Target, an AsnC family transcriptional regulator from an Acidobacteriota bacterium: MEQSLDAIAWWPLRFPEGGSMRAYVLVNVRPGKVREVVRAVSQMEGVRHADACWGVTDIFAYVETPDEKTLHELVIDKIQSLEGVDRTETHIVVE

Starting binder, a nanobody numbered sequentially along its chain: QVQLVESGGGPVEAGGSLRLSCAASGRTSGILAMAWFRQAPGKEREFLSVLSFLDGSTSIADSVKGRFTMSRDPAKITVYLQMNGLKPEDTAVYYCAASRIAYSDGYARPDRFADWGQGTQVTVSS

The predicted pose of the binder on its target:
């Protein structure tokens, strides 16, 4: 019974307690996948809105989750696992 | 606002080992990755290793794979670089760096890190 870096590689004091976690998740997708991915991301619990844009980053998603564990699950288990997602960047909102 | 302090550098003979430490203090909340880089005189800063806290992954540069190992203290915001089989070519200033952005495609670029330590000198004599 122990923790591995894969499952809970968390800083004991990564984030202040209290309040929800807000983040911008920037998503790049493979060619031809933008509409499918932006629609899927928009329907996920914790995603306030998502927009597909021209440019270096294909999709900007604004997310709000109750804690950091839920944020990790949303990004790693849901968004990154969608077919067509190439890479993500997660920017935590600090104010 | 965050202070990164490297230690453990110094002179060492070829074939020897050193263990570098990097302790983070101050505003450490929101750090999502910590990494080691080095810079030899007249050269660009070279990526060595990173530990990502968001996805739990580690990676190490091919140039030092098998010789260098990155680890962390489970109880505090400290990472280590174990360096074995040291060569004169490893002589450099070694830097610890931190990022508050999680990148799913990796951290092998210095511009992915906003916070840097002062560096610690490693000098490997032949």
């Amino acid at each position: 019974m122990e923790q591995s870096l894969d499952a809970i590689a968390w800083w004991p004091l990564r984030f202040p307690e209290g309040g929800s976690m807000r983040a911008y998740v920037l998503v790049n997708v493979r060619p031809g996948k933008v509409r499918e991915v932006v629609r899927a991301v928009s329907q996920m619990e914790g995603v306030r809105h998502a927009d597909a844009c021209w440019g270096v980053t294909d999709i900007f998603a604004y997310v709000e989750t109750p804690d950091e564990k839920t944020l990790h699950e949303l990004v790693i288990d849901k968004i990154q696992s969608l077919e067509g997602v190439d890479r993500t960047e997660t920017h935590i909102v600090v104010e | 606002q965050v202070q990164l302090v490297e230690s453990g550098g110094g002179p060492v003979e070829a074939g020897g080992s050193l263990r570098l430490s990097c302790a983070a203090s101050g505003r450490t909340s929101g750090i999502l990755a910590m990494a080691w880089f080095r810079q030899a005189p007249g050269k660009e800063r070279e990526f060595l290793s990173v530990l990502s806290f968001l996805d739990g992954s580690t990676s190490i540069a091919d140039s030092v794979k098998g010789r260098f190992t990155m680890s962390r203290d489970p109880a505090k915001i400290t990472v280590y670089l174990q360096m074995n089989g040291l060569k004169p070519e490893d002589t450099a200033v070694y830097y610890c760096a931190a990022s508050r952005i999680a990148y799913s495609d990796g951290y092998a670029r210095p511009d992915r890190f906003a916070d840097w330590g002062q560096g610690t000198q490693v000098t490997v004599s032949s």

The nanobody's CDR3 runs along a target strand. Binder A102 and S104 make backbone hydrogen bonds with target T90 and T88, while I101, Y103 and D105 rest against target H91, E89 and R87. From CDR1, L32 meets target I92, and from CDR2, L54 meets H72 on a target helix. Binder M34, F53 and I77 gather around the target's W11, and framework residue R72 hydrogen-bonds to the backbone of target W10.

All structures and binding outcomes here are computed predictions, and none has been measured. Each trial edits the incumbent, the best design so far, and is compared with it.

Q: What's the predicted binding verdict on S29M, F53Q and G56W together?

A: Unfavorable: much weaker binding is predicted, and the variant has no reliable pose. In the incumbent, F53 in CDR2 lies against target W11, while S29 only grazes the target's R14–P16 loop and G56 grazes A9. Glutamine gives up an aromatic contact, and tryptophan adds bulk where there was no side chain. Either could hurt, but the trial cannot separate the three edits.

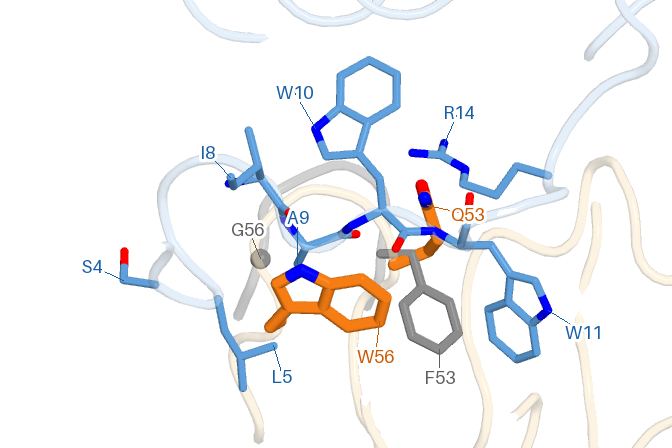
F53Q and G56W laid onto the incumbent's pose near target A9, W10 and W11, with old side chains gray, new ones orange and target residues blue. Dashes in these pictures mark polar contacts in a single prediction; the text follows the consensus of the predictions, so the two can differ.

Q: Is I101L predicted to improve binding to the target?

A: No, it makes predicted binding far worse. I101 in CDR3 sits against target H91, and with leucine the complex cannot be placed confidently. The two residues are equally large and similarly hydrophobic, so shape may matter: isoleucine branches next to the backbone and favors the extended conformation used in strand pairing.

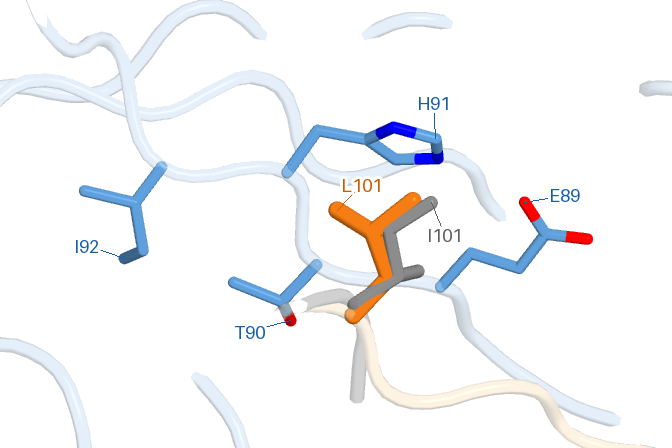
I101L laid onto the incumbent's pose beside target T90, H91 and I92.

Q: Are L54I, R100N and A102G together expected to impair binding?

A: Yes, predicted binding is severely impaired, with no dependable pose. Binder L54 lies against target H72, R100 brushes T90, and A102 pairs with the T90 backbone. Glycine can make the same backbone bond, but its flexibility may loosen the pairing. The reshaped side chain at 54 or the lost charge at 100 could also be responsible.

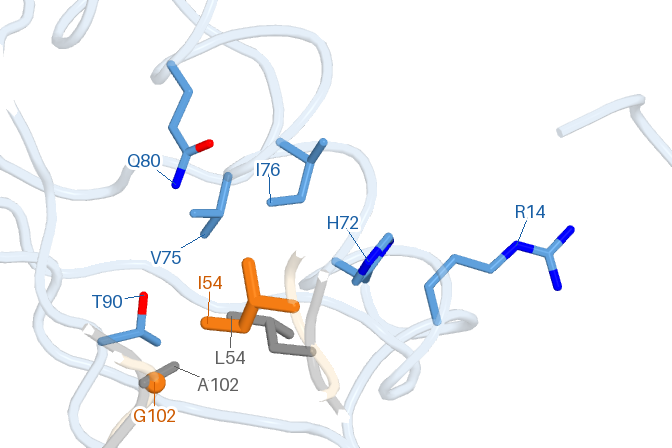
L54I and A102G near target H72, I76 and T90.

Q: What's the predicted verdict on T28D, D55S and S104D?

A: Unfavorable: modelled binding is far weaker, and the pose is uncertain. Binder T28 lightly touches target W11 and L13, and D55 lightly touches I76. S104 is more involved, nestling against target T88 and hydrogen-bonding to its backbone. A charged aspartate may fit that close spot poorly, though the other edits could contribute.

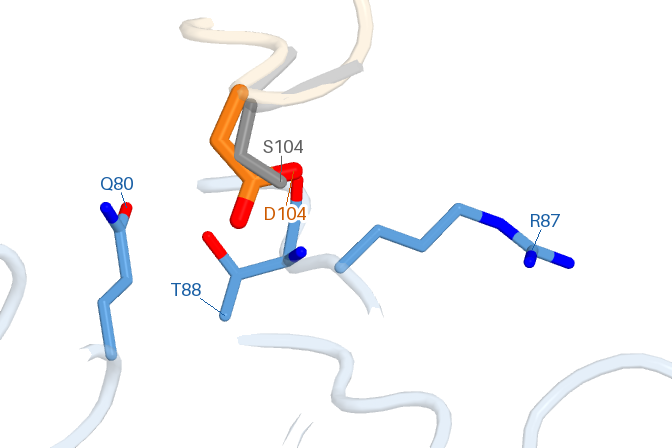
S104D laid onto the incumbent's pose beside target R87 and T88.

Q: Does S104T improve predicted binding?

A: No, it makes it much worse, and no convincing pose emerges. Threonine keeps the hydroxyl of this CDR3 serine and adds only a methyl group. With the edit made alone, the result suggests that the fit against target T88 leaves little room for a branched side chain.

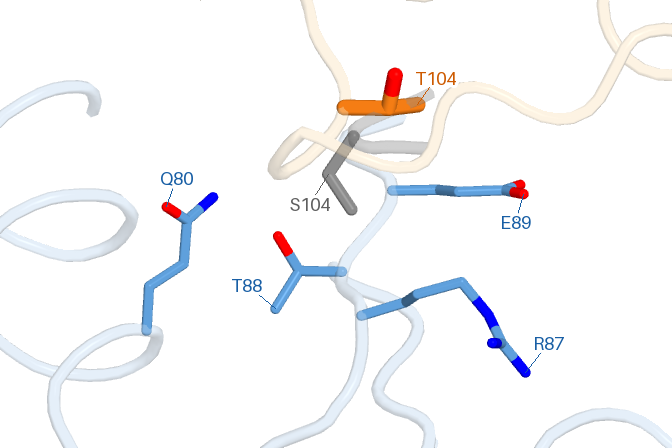
S104T beside target R87, T88 and E89.

Q: Is L32E expected to impair binding of this nanobody?

A: Yes, predicted binding is badly impaired. L32 in CDR1 makes a hydrophobic contact with target I92, whereas the glutamate variant has no trustworthy pose. A carboxylate pressed against a nonpolar side chain loses water without gaining a partner, which plausibly explains the drop.

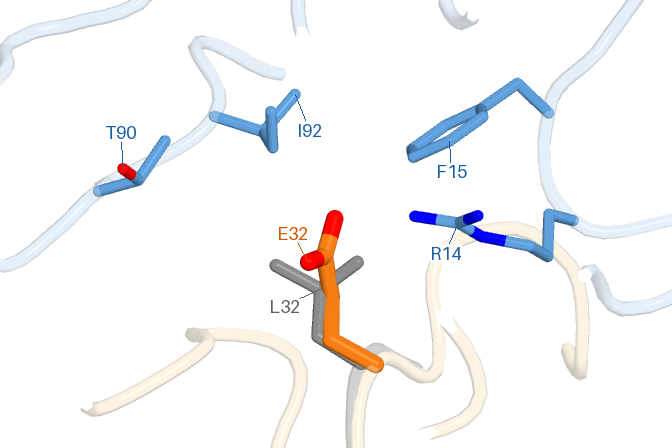
L32E laid onto the incumbent's pose near target F15 and I92.

Q: What's the predicted binding verdict on G30Y, L54W and D55W?

A: Unfavorable: binding is computed to be much weaker, with the pose unresolved. Binder G30 skims target F15, L54 rests on H72, and D55 skims I76. Three large aromatic side chains, two of them adjacent in CDR2, may overcrowd the interface. That does not show whether any one would fit alone.

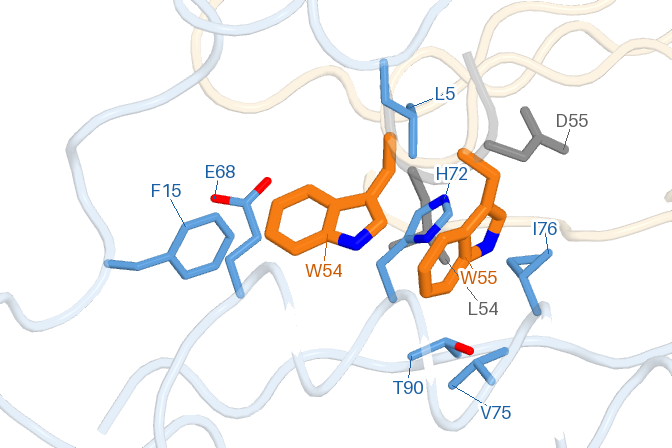
L54W and D55W near target H72, V75 and I76.

Q: Are G30E, I31F and S104G together predicted to improve binding?

A: No, they make it far worse in the model and leave no reliable pose. In CDR1, G30 is just within reach of target F15, and I31 has no lasting target contact. In CDR3, glycine removes the serine side chain that fits against target T88. Every replacement of S104 so far accompanies a large loss, but only S104T isolates that position.

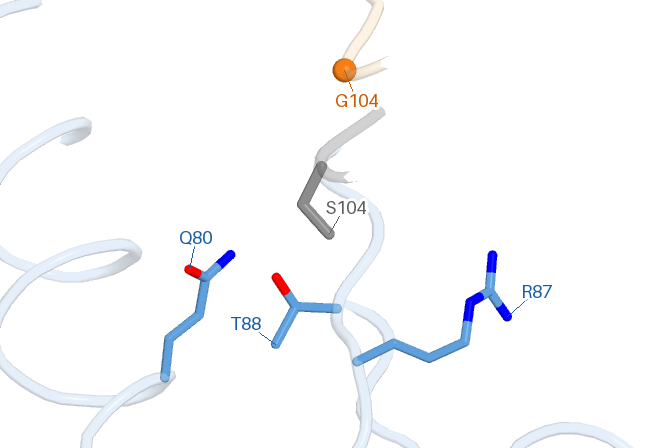
S104G beside target R87 and T88.

Q: Do T28D, D55N and G56D impair predicted binding?

A: Yes, heavily, and the binder cannot be placed with confidence. The original residues make only glancing contacts, T28 with target W11 and L13, D55 with I76, and G56 with A9. Those partners are all nonpolar, so new aspartates may be unwelcome, but no single edit can be blamed.

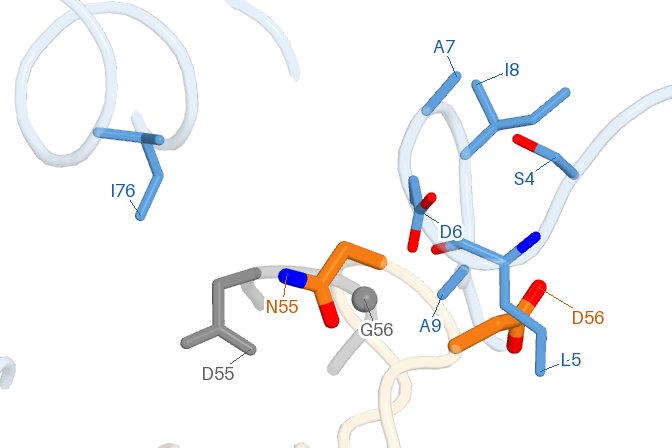
D55N and G56D laid onto the incumbent's pose near target L5, A9 and I76.

Q: What's the predicted verdict on T28M?

A: Unfavorable: much weaker binding is expected, without a dependable pose. T28 in CDR1 only brushes target W11 and L13, which would seem reasonable neighbors for methionine. The contacts do not explain so large a loss.

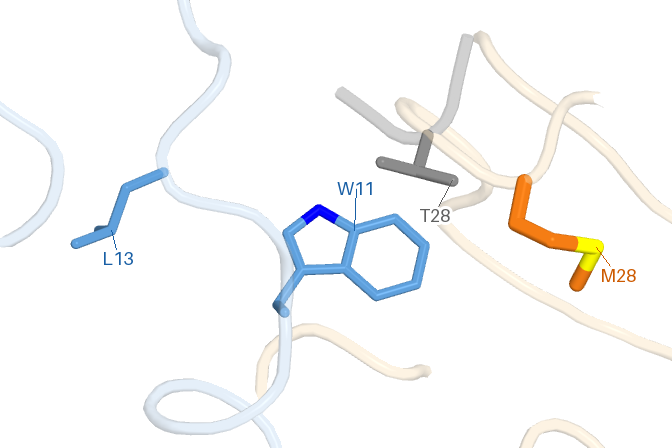
T28M near target W11 and L13.

Q: Is D55N alone predicted to improve binding?

A: No, it makes predicted binding far worse, and the pose becomes uncertain. Asparagine keeps roughly the shape of this CDR2 aspartate and stays polar. Removing the charge beside target I76 is therefore not enough to help, though the faint original contact does not say why it hurts.

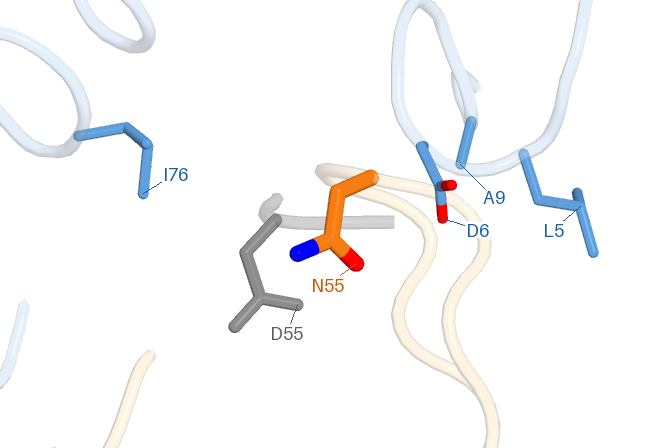
D55N laid onto the incumbent's pose near target L5, A9 and I76.

Q: Is D55L expected to impair binding?

A: No, it greatly improves predicted binding, and this variant becomes the incumbent. Where aspartate grazed target I76, leucine packs against it. The pose shifts, and neighboring binder L54 gains contact with target L71 and T90. Given the asparagine result, the benefit probably comes from offering this helix a nonpolar side chain. Size may count too, since the variant containing D55W fared poorly.

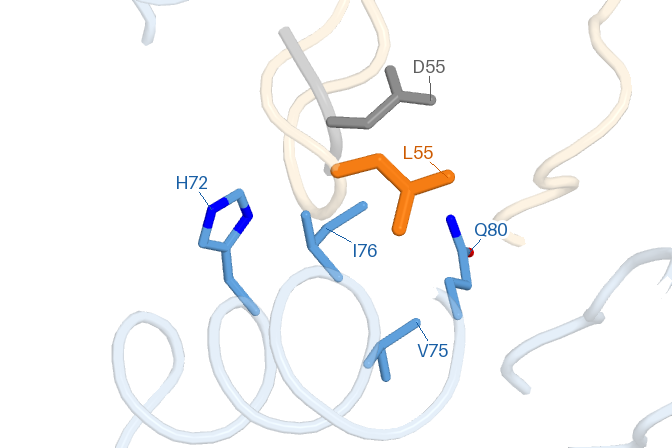
D55L near target H72, V75, I76 and Q80.

Q: What's the predicted binding verdict on L55P, G56N and F113Y?

A: Unfavorable: modelled binding is much weaker, with no credible pose. Proline removes the leucine resting on target I76 and constrains the CDR2 backbone. G56, now lightly touching target L5 and H72, loses glycine's flexibility, while F113 in CDR3 has no consistent target contact. The CDR2 edits are the likelier cause, though neither is isolated.

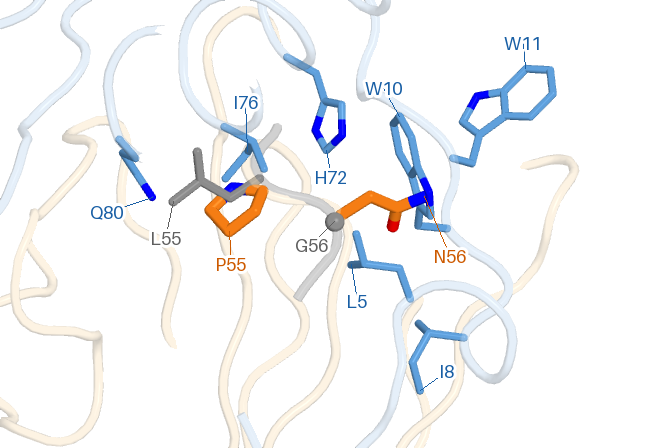
L55P and G56N laid onto the incumbent's pose near target L5, H72 and I76.

Q: Does T28V improve predicted binding?

A: No, it's roughly neutral, so the incumbent stays. Binder T28 now skims target L13 and R14. With valine, the pose shifts and the position has no persistent contact, suggesting that the threonine hydroxyl contributes little. Valine is close to threonine in shape, unlike methionine, but T28M was tried before D55L and is not directly comparable.

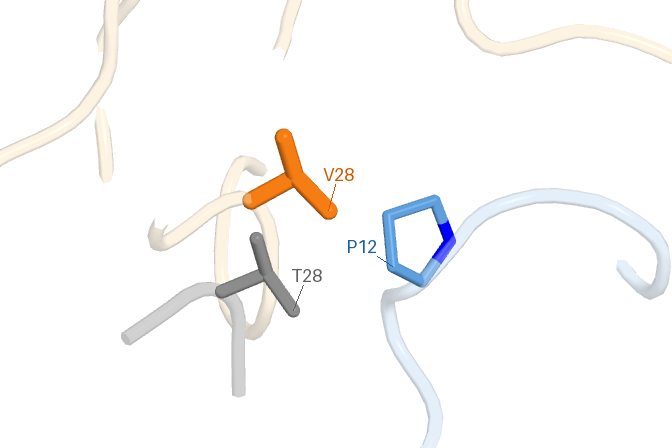
T28V near target P12.

Q: Is L54W alone expected to impair binding?

A: No, it improves predicted binding and is carried forward. Binder L54 lies against target L71, H72 and T90, with a backbone hydrogen bond to H72. Tryptophan keeps these contacts in a shifted pose, reaches V75 and hydrogen-bonds to E68. Its broad ring and NH group appear to suit a nonpolar patch with an acidic edge. The same edit was part of a large loss alongside G30Y and D55W, so its context evidently matters.

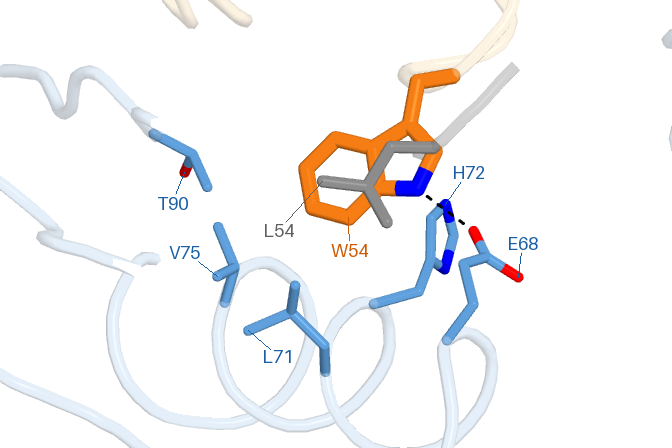
L54W among target E68, L71, H72, V75 and T90.

Q: What's the predicted verdict on S29W, A102Y and R109P?

A: Favorable: stronger binding is predicted, and all three edits join the incumbent. In CDR1, S29 merely brushes target R14, whereas tryptophan lies against R14, F15, P16 and V94. In CDR3, Y102 keeps alanine's backbone pairing with target T90, adds packing against V75, I76, Q80 and T90, and hydrogen-bonds to Q80. Position 109 has no steady target contact before or after. The pose shifts, and binder L51 meets target L5. The aromatic rings plausibly help by covering more surface, but the credit cannot be divided among the edits.

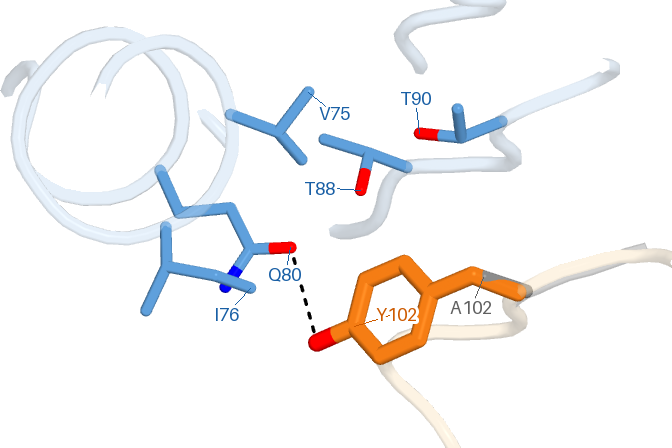
A102Y among target V75, I76, Q80 and T90.

Q: Is G30S predicted to improve binding?

A: No, it makes predicted binding worse, and the incumbent stays. Serine grazes target L13 and F15 just as glycine does, but binder L32 loses its packing against F15. Glycine may permit a CDR1 conformation that positions L32, which would also fit the poor showing of the variants containing G30Y and G30E.

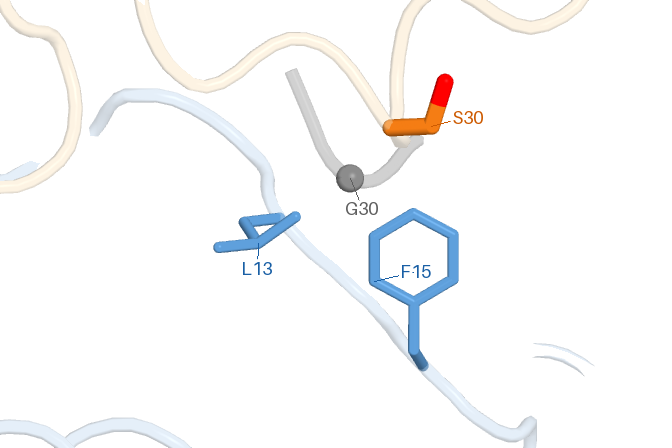
G30S near target L13 and F15.

The best design overall carries S29W, L54W, D55L, A102Y and R109P. It has a confidently modelled interface and is predicted to bind far better than the starting nanobody.

Final sequence: QVQLVESGGGPVEAGGSLRLSCAASGRTWGILAMAWFRQAPGKEREFLSVLSFWLGSTSIADSVKGRFTMSRDPAKITVYLQMNGLKPEDTAVYYCAASRIYYSDGYAPPDRFADWGQGTQVTVSS

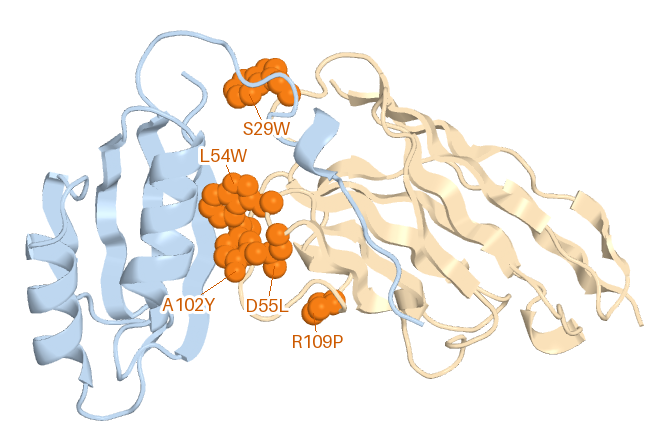
The whole final complex, with the target pale blue, the binder pale orange and side chains that differ from the start shown as orange spheres.

For this target, the predictions favor a CDR3 paired with the R87–H91 strand through binder positions 102 and 104. They favor keeping branched I101 against target H91 and small S104 against T88. Y103 and D105 also stay against target E89 and R87, though neither was varied.

On the target helix spanning E68 to Q80, they favor aromatic side chains that can also hydrogen-bond: W54 reaching E68 and Y102 reaching Q80. Leucine at binder position 55 brings the largest predicted gain, although its packing on I76 is not among the final model's main contacts. Around target F15, the preferred design has W29 and hydrophobic L32, with glycine at 30. Binder F53 and I77 cover target W10 and L13, while L51 and T58 meet L5. The support for W29 and Y102 comes only from their joint trial with R109P.

The predictions argue against a negative charge at binder position 32, asparagine at 55, methionine at 28 and replacing G30. Even the conservative-looking I101L and S104T are strongly disfavored, so the favored approach is to preserve the strand pairing and extend the packing around it.